Client: The target is a PD-(D/E)XK nuclease family protein from Spiroplasma, and the sequence may be one domain of it. The binder is a nanobody. Here are the starting sequences.
Target: MKSLTNNINYSYCKKSLIFLKEKFKDKNNYEFIIEKPITDTLVAGTPDLVYLDKKENKYYLVDYKTYACIDDDKLKRIKLQLTAYYCMLLENGITPSYKTYVYLTNKNSQQEIKIEITHELIIEWMNAKTKYFKGENKNENK
Starting binder: DVQLQASGGGSVQAGGSLRLSCVASQNISRFFAMGWYRQVPGSQRERVALIMPSYAKYAGSVEGRFTISRDNAKNSIYLQMNNLKPEDSAVYYCRADYYRPYWGQGTQVTVSS

Structure prediction before any mutation:
Amino acid sequence: MKSLTNNINYSYCKKSLIFLKEKFKDKNNYEFIIEKPITDTLVAGTPDLVYLDKKENKYYLVDYKTYACIDDDKLKRIKLQLTAYYCMLLENGITPSYKTYVYLTNKNSQQEIKIEITHELIIEWMNAKTKYFKGENKNENK
Amino acid sequence: DVQLQASGGGSVQAGGSLRLSCVASQNISRFFAMGWYRQVPGSQRERVALIMPSYAKYAGSVEGRFTISRDNAKNSIYLQMNNLKPEDSAVYYCRADYYRPYWGQGTQVTVSS
């Protein structure tokens, strides 16, 4: 638990960290960035977990959910959320792996879902972000 | 993989202008982001400009003086640098982000007072 800092989600993250403990046996190879706020010019967000694999020199985005199942609407929202964080990291000079992960934890199981960031998702996120800020600030142009 | 070739550096007096070019070996319309970075010996590379599919972003020290642009037909990005100052002297690198980062070789910009 030493690398977890989000008290509200600590019990869910604790179970997920126990599951991941075996995956990350060589702790010196990894750096975990838990619930660190990131921003870009227009938005801010806090990814559940970003970790660095030091041998690969590559950052990975991880999100935790407690859903019993994921329908298409939830999946699209998760994809856009991860894409937003991906783009925020790009704006901060960090290029994470386009392979991101969602860990679903419920009473009886944990599941890992791989979500790949694509150019289409980036365009969808940028369009959504532009539409939101143009609706809020009608004089902003770039 | 992606190969990037930066050019357009040179020497110029303070107040002058330069235009940097970066040509990519692939169609840049598919890239996630592109940008220009600069580095002075003994320091880390700093980003001076970023271009995303729908907007551009600048470091505060160059805002209003530098303009990043993109020409998809020529697979190129540019950095128009106006009102140059001695502190803008650096090696300038272009970068592309497509599933992983790619860097071009640097081009030297030297601004004399």
């Amino acid at each position: 638990m030493k690398s977890l800092t989000n008290n509200i989600n600590y019990s869910y993250c604790k179970k997920s960290l126990i599951f991941l403990k075996e995956k990350f046996k060589d702790k010196n190879n990894y750096e975990f960035i838990i619930e660190k706020p990131i921003t870009d010019t227009l938005v801010a967000g806090t990814p559940d977990l970003v970790y660095l694999d030091k041998k690969e020199n590559k950052y990975y985005l991880v999100d935790y959910k407690t859903y019993a199942c994921i329908d298409d609407d939830k999946l699209k929202r998760i994809k856009l959320q991860l894409t937003a964080y991906y783009c925020m990291l790009l704006e901060n000079g960090i290029t994470p792996s386009y392979k991101t992960y969602v860990y679903l934890t419920n009473k009886n199981s944990q599941q890992e879902i791989k979500i790949e960031i694509t150019h289409e998702l980036i365009i969808e996120w940028m369009n959504a972000k532009t539409k939101y800020f143009k609706g809020e600030n009608k004089n902003e142009n770039k | 993989d992606v190969q990037l070739q930066a050019s357009g550096g040179g020497s110029v007096q303070a107040g002058g202008s330069l235009r940097l070019s970066c040509v990519a070996s692939q169609n840049i319309s598919r890239f996630f982001a592109m940008g220009w970075y600069r580095q002075v010996p003994g320091s880390q590379r700093e980003r001076v400009a970023l271009i995303m599919p729908s907007y551009a972003k600048y470091a505060g020290s160059v805002e209003g003086r530098f303009t990043i642009s993109r020409d998809n037909a020529k697979n190129s990005i540019y950095l128009q640098m106006n009102n140059l100052k001695p502190e803008d002297s650096a090696v300038y690198y272009c970068r592309a982000d497509y599933y992983r980062p790619y860097w071009g070789q640097g081009t030297q910009v030297t601004v004399s007072s």
What does the site look like?

Consultant: It is a mixed surface. Helices supply greasy residues (C87, L90, I122, I123, M126) along with Y86, E91 and H119. Beside them run the loop from G93 to Y98 and a strand with N57 and K58. In the starting pose, binder F32 in CDR1 packs against target Y86, T118, H119 and I122. In CDR2, binder K57 forms a salt bridge with target E91, and in CDR3 binder R95 and D97 hydrogen-bond to target T95. Binder numbers simply count along the chain, not by an antibody scheme.

Client: How solid is all this?

Consultant: Poses and outcomes alike come from a computer model's judgement of the interface; no assay has measured any of them.

Client: First candidate: S to G at position 29 in CDR1 and D to G at position 97 in CDR3. Would the pair help or hurt the interaction with the target?

Consultant: Hurt, by the prediction, so the reference stays as it is. In the reference, S29 hydrogen-bonds to target H119 through its backbone, and D97 hydrogen-bonds to target T95. Neither glycine is placed with confidence. Glycine has no side chain to replace the aspartate's, which may be part of the loss, but the edits are not separated.

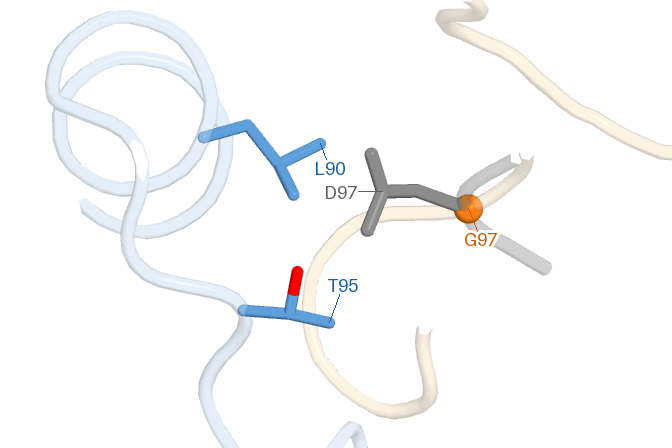
D to G at position 97, laid onto the earlier design's pose, near target L90 and T95; the old side chain is gray, the new one orange and the target's residues blue. The close-ups each come from a single predicted structure, whose polar contacts are dashed; the discussion ignores those that don't recur across predictions.

Client: Next, A to E at position 56 in CDR2 with D to F at position 97. What is the net effect on binding when the reference takes both?

Consultant: A net loss in predicted binding, and the reference is unchanged. A56 has no steady contact with the target to begin with, while D97 has its hydrogen bond to target T95. The model cannot settle either new side chain. Phenylalanine's side chain cannot hydrogen-bond to T95, a plausible contributor, though E56 may share the blame.

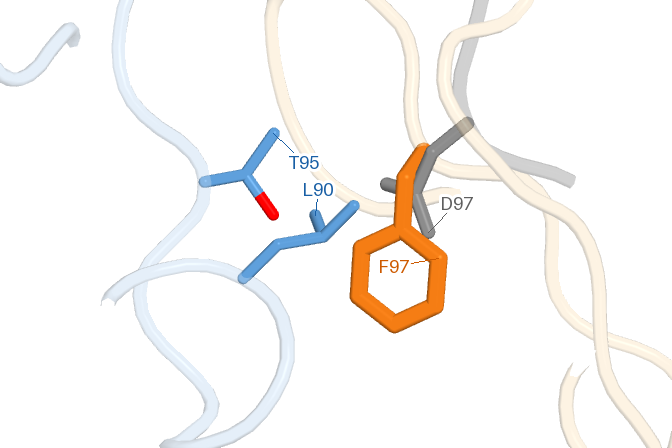
D to F at position 97, with target L90 and T95.

Client: Now D to N at position 97 by itself. Would you expect it to destabilise the complex?

Consultant: Yes, the complex is likely destabilised, and the edit is dropped. This one isolates the position. Asparagine is close to aspartate in size and still polar, but it lacks the negative charge, and its pose is uncertain. The charge itself may therefore matter, although the contact seen, a hydrogen bond to target T95, does not show why.

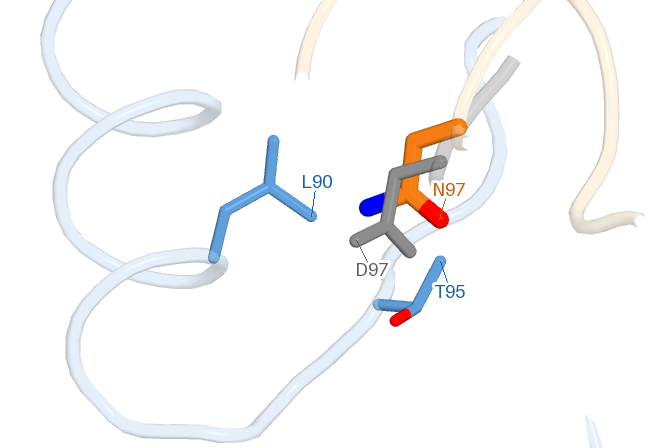
D to N at position 97, with target L90 and T95.

Client: Another candidate: L to M at position 50 in CDR2 and Y to I at position 99 in CDR3. If you tried them in the binder, what outcome would you anticipate?

Consultant: A decline in predicted binding; the reference holds its place. L50 packs on target E91, and Y99 packs on target Y98. Both replacements lack a reliable pose. Isoleucine gives up the aromatic ring facing Y98 and offers no polar group in exchange, which may hurt, but the effect of L to M cannot be told apart from it.

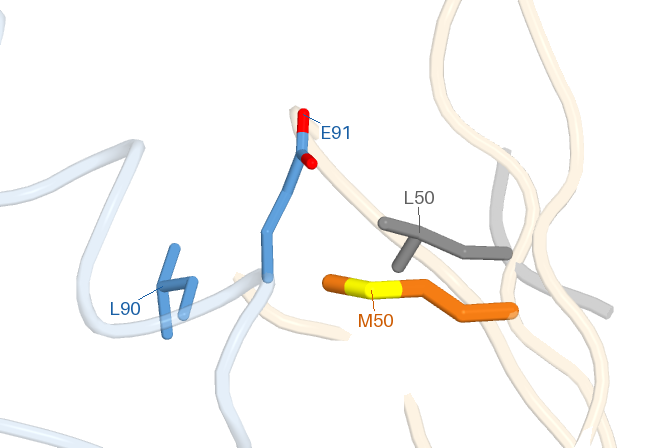
L to M at position 50, with target L90 and E91.

Client: K to L at position 57, in CDR2. Does that cost us anything in binding to the target?

Consultant: Yes, binding is predicted to be lost, and the edit is not kept. K57 forms a salt bridge with target E91. Leucine cannot, and the model finds no dependable position for it. A greasy side chain is probably a poor neighbour for an acidic residue.

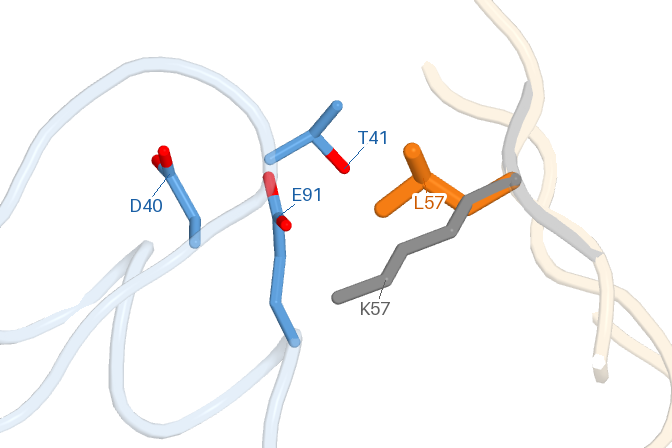
K to L at position 57, laid onto the earlier design's pose, with target D40, T41 and E91.

Client: Take R to I at position 30 in CDR1 together with Y to D at position 99 in CDR3. Would they help or hurt?

Consultant: Help, and by a large margin in the prediction. Both edits carry forward into a new reference. Position 30 only grazes target H119 before and after. At position 99, packing on target Y98 gives way to a salt bridge with target K58, and an acid opposite a lysine is a natural match. Elsewhere, F31 gains a backbone hydrogen bond to H119 and R95 gains one to the backbone of G93, while R47 loses its bond to the backbone of L90. The new contact points to D99, but the edits arrive together, so the credit is not settled.

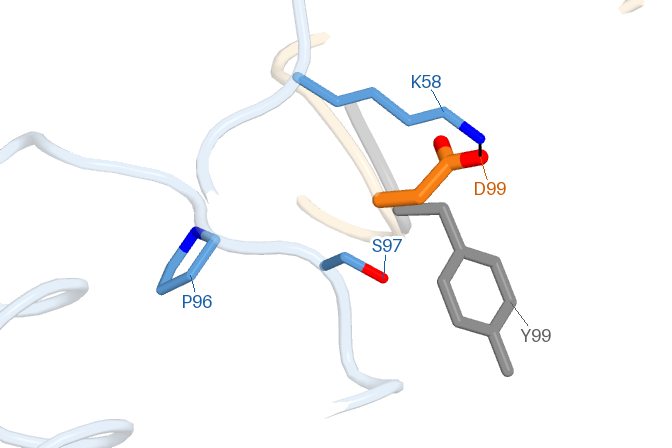
Y to D at position 99, the old binder laid onto the new pose, with target K58, P96 and S97.

Client: On that new reference, P to E at position 53 in CDR2 and R to F at position 100 in CDR3. What is the net effect on binding?

Consultant: A net gain in predicted binding, plain rather than dramatic, and both edits are kept. P53 packs on target I122 and I123. E53 instead hydrogen-bonds to target H119 and packs on I123 and M126. R100 sits loosely by target T95, whereas F100 packs on target N57. The backbone bond to H119 also passes from F31 to I30. E53 plausibly helps by adding a polar contact while keeping some greasy packing, but its share cannot be separated from F100's.

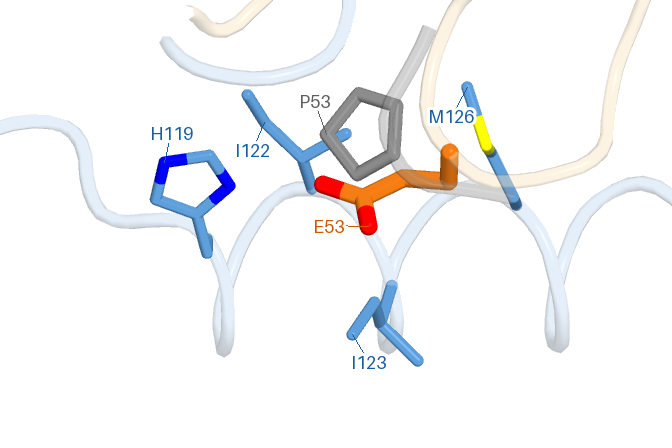
P to E at position 53, with target H119, I122, I123 and M126.

Client: With those edits in place, what about D to I at position 99? Would it destabilise the complex?

Consultant: Yes, strongly so in the prediction, and D99 stays. In the reference it holds a salt bridge with target K58 and hydrogen bonds to S97 and to the backbone of Y98. Isoleucine has neither the charge nor the polar atoms to replace these, and it has no trustworthy pose. As a lone edit, this is clear evidence that the model values the acid here.

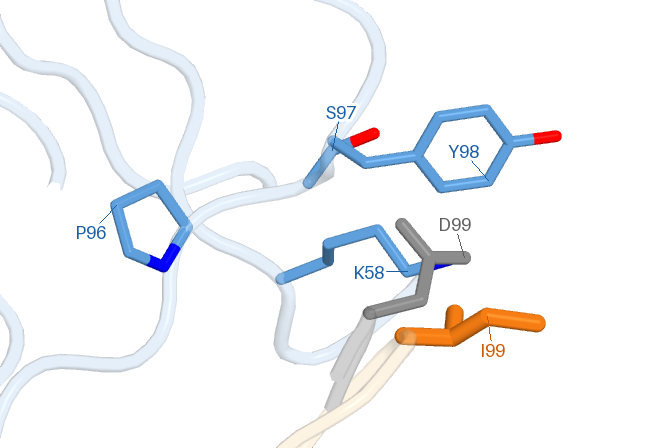
D to I at position 99, laid onto the earlier design's pose, with target K58, P96, S97 and Y98.

Client: Then F to L at position 32 in CDR1, along with D to K at position 99. What outcome would you anticipate?

Consultant: A steep decline in predicted binding, with the reference untouched. F32 packs on target Y86, Y98, I117, T118, H119 and I122; L32 gives up Y98 and H119. K99 keeps only packing on target Y98. Placing a lysine near K58 probably swaps attraction for repulsion. The smaller, non-aromatic L32 may add to the harm, but its part is not isolated.

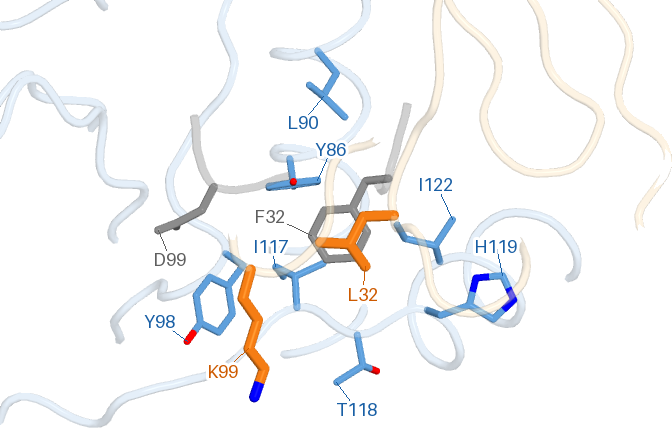
F to L at position 32 and D to K at position 99, with target Y86, L90, Y98, I117, T118, H119 and I122.

Client: Back to position 57 in CDR2, this time K to N. Does it cost us anything in binding?

Consultant: No, it is predicted to gain binding, a plain improvement, and N57 joins the reference. The contacts do not readily explain it. The salt bridge with target E91 disappears, and N57 only brushes T41 and E91. M52 now packs on E91 and R95 on G93, yet E53 loses M126 and Y55 loses its packing on E91. The safest reading is that the model does not need the salt bridge in this background and tolerates a small polar residue.

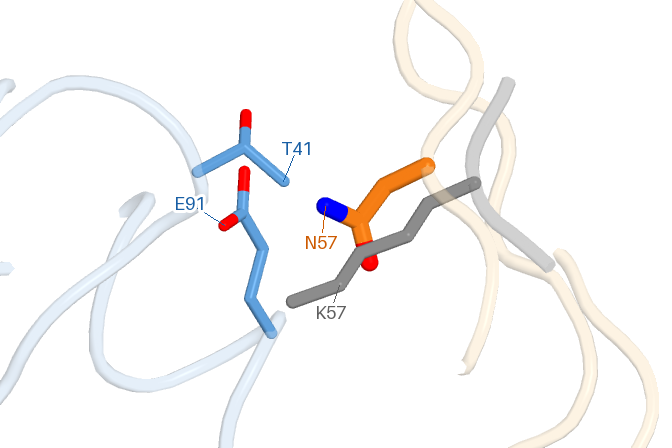
K to N at position 57, with target T41 and E91.

Client: R to L at position 95 in CDR3, alone. Help or hurt?

Consultant: Hurt, and badly, in the prediction; R95 remains. It hydrogen-bonds to target T95 and to the backbone of G93, and also packs on G93. L95 makes no steady contact, and neighbouring D97 loses its packing on target L90. Leucine's side chain cannot form hydrogen bonds, which probably accounts for much of the loss.

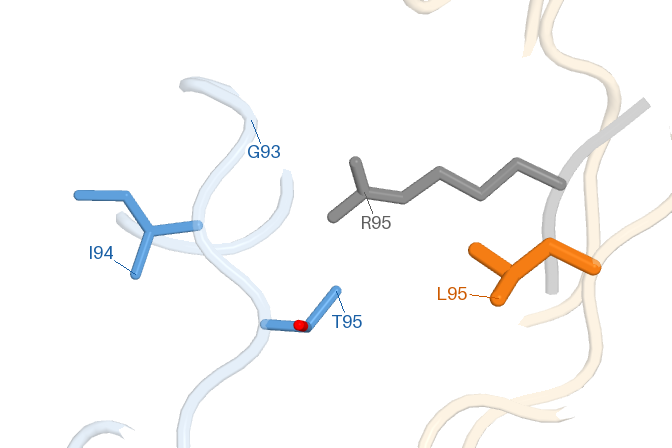
R to L at position 95, with target G93, I94 and T95.

Client: F to E at position 31, in CDR1. What is the net effect on binding?

Consultant: A large net loss in predicted binding, so F31 stays. That is more than the contacts explain, since F31 barely meets target H119 in the reference. E31 has no settled pose. Replacing a bulky aromatic with a charged residue may disturb the loop itself, but that is only a guess.

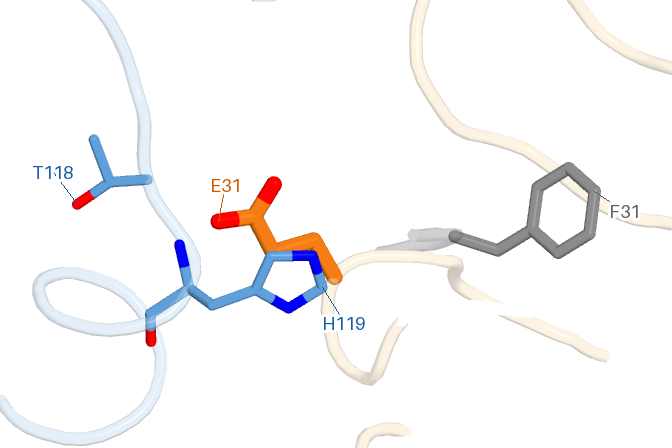
F to E at position 31, laid onto the earlier design's pose, with target T118 and H119.

Client: Now N to D at position 57 with D to I at position 99. Would you expect this pair to destabilise the complex?

Consultant: Yes, heavily, by the prediction, and neither edit is taken up. Losing D99 again removes the salt bridge with target K58 and the hydrogen bonds to S97 and the backbone of Y98. That edit is already very harmful alone, so it may explain the result. D57 would put an acid near target E91, an unpromising pairing, but this candidate cannot judge it. Neither new residue is confidently placed.

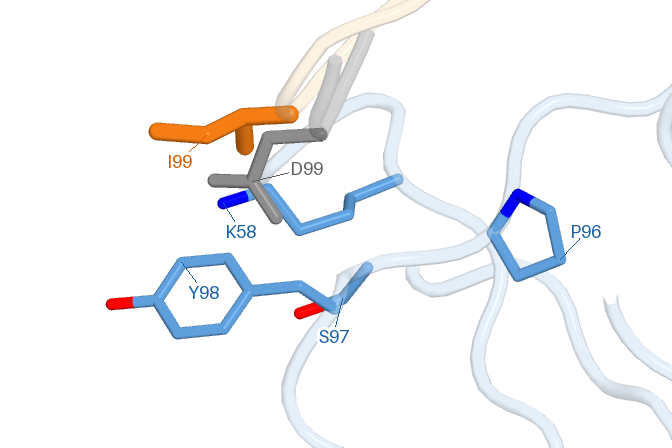
D to I at position 99, laid onto the earlier design's pose, with target K58, P96, S97 and Y98.

Client: What if D becomes Y at position 97 and Y becomes F at position 98, both in CDR3?

Consultant: A sharp decline in predicted binding, leaving the reference as it was. D97 hydrogen-bonds to target T95 and packs on T95 and L90, while binder Y98 packs on target Y98. The model commits to no pose for either replacement. Loss of the acid at 97 is the likelier problem, since phenylalanine keeps the aromatic ring at 98, but the edits are not separated.

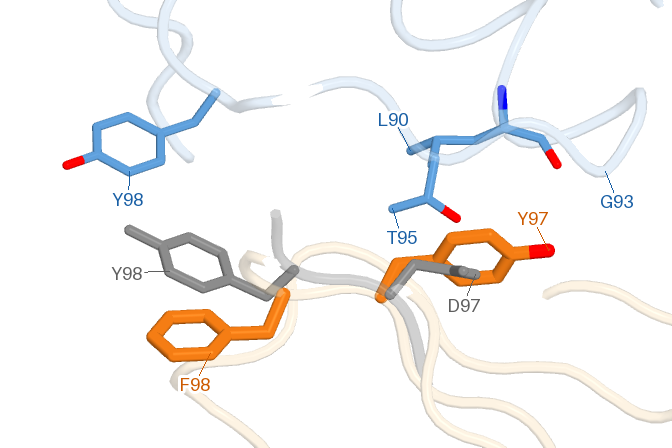
D to Y at position 97 and Y to F at position 98, laid onto the earlier design's pose, with target L90, G93, T95 and Y98.

Client: F to L at position 32 again, now with R to K at position 95. Does that cost us binding?

Consultant: Yes, a plain loss is predicted, and both edits are left out. L32 keeps most of the packing but misses target Y98. K95 keeps the hydrogen bond to target T95 but loses the backbone of G93. I30 also loses its backbone bond to H119. Some packing appears elsewhere, including L50 on L90, without rescuing the candidate. Lysine keeps the charge but not arginine's broader hydrogen-bonding group, which may matter; the shares remain unknown.

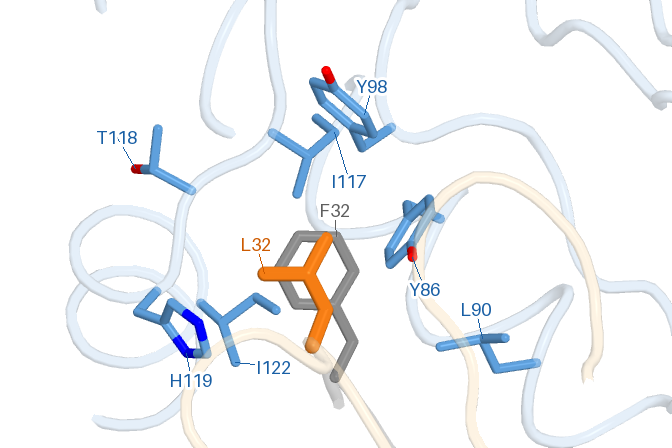
F to L at position 32, with target Y86, L90, Y98, I117, T118, H119 and I122.

Client: E back to P at position 53, plus R to L at position 95. Would they help or hurt?

Consultant: Hurt, by a wide margin in the prediction, and the reference stands. Proline cannot make E53's side-chain hydrogen bond to target H119, and leucine cannot make R95's bonds to T95 and the backbone of G93. Both poses are unreliable. R to L is already very damaging alone, so this says little about position 53.

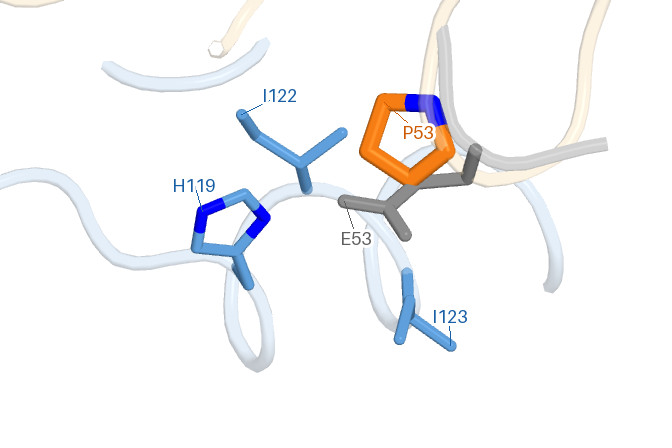
E to P at position 53, laid onto the earlier design's pose, with target H119, I122 and I123.

Client: F to M at position 32 and E to F at position 53. What is the net effect on binding?

Consultant: A plain net loss in predicted binding; neither edit is adopted. M32 still packs on target Y86, Y98, H119 and I122 but drops I117 and T118. F53 packs on H119, I122 and I123 but gives up the hydrogen bond to H119. New packing by L50 on L90 and D99 on K58 does not compensate. Losing the ring at 32 and the polar group at 53 could each contribute.

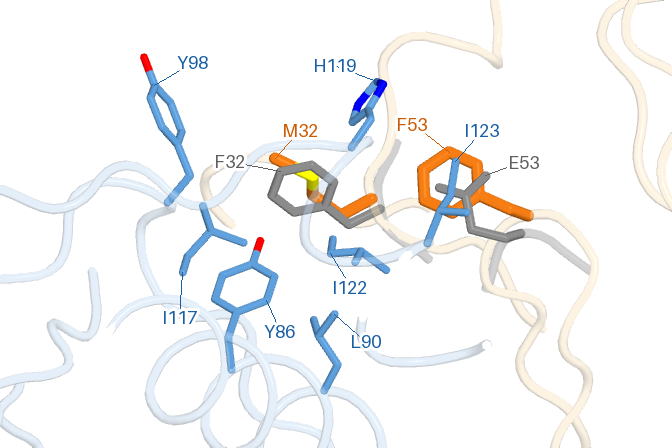
F to M at position 32 and E to F at position 53, with target Y86, L90, Y98, I117, H119, I122 and I123.

Client: And F to N at position 31 with D to L at position 97?

Consultant: The complex is likely destabilised, and severely, so the reference does not change. N31 and L97 both lack a confident pose. Leucine cannot replace D97's hydrogen bond to target T95, a probable part of the loss. F31's light touch on H119 again explains little, and the two effects stay entangled.

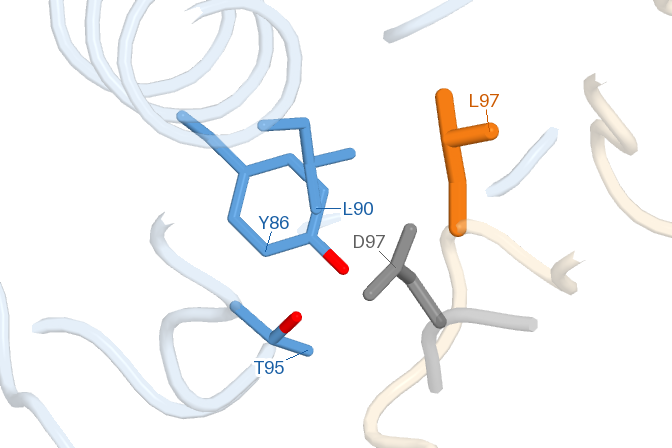
D to L at position 97, with target Y86, L90 and T95.

Client: So which design comes out on top?

Consultant: The reference carrying R30I, P53E, K57N, Y99D and R100F. It is predicted to be far better than the start, with moderate confidence in its interface.
Final binder: DVQLQASGGGSVQAGGSLRLSCVASQNISIFFAMGWYRQVPGSQRERVALIMESYANYAGSVEGRFTISRDNAKNSIYLQMNNLKPEDSAVYYCRADYDFPYWGQGTQVTVSS

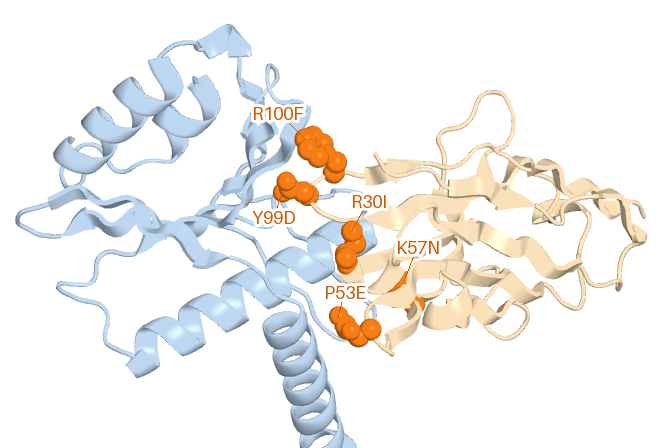
The whole final complex, with the target in pale blue, the binder in pale orange and the side chains that differ from the start as orange spheres.

Client: What does this target want from a binder, then?

Consultant: The predictions favor a polar, charge-matched CDR3 beside a greasy CDR1 contact. At 99, use an acid to meet target K58; isoleucine alone is very costly there, and lysine fares no better in company. At 95, keep arginine for T95 and the backbone of G93. Leucine alone is strongly disfavored, and lysine is doubtful. At 97, keep aspartate: even asparagine alone loses ground, and no other replacement does well, though those came with partners.

Client: And the other loops?

Consultant: In CDR1, keep phenylalanine at 32, where it packs across Y86, Y98, I117, T118, H119 and I122. Leucine and methionine look weaker, but only in paired edits. Keep phenylalanine at 31 too, even though its contacts don't show why. In CDR2, glutamate at 53 suits H119 and I123, though its own effect is never isolated. At 57, asparagine is favored over lysine, while leucine loses to lysine in the starting background. The benefits of I30 and F100 also remain unseparated from their partners. Above all, avoid greasy replacements where the binder meets K58, T95 and G93 through polar contacts.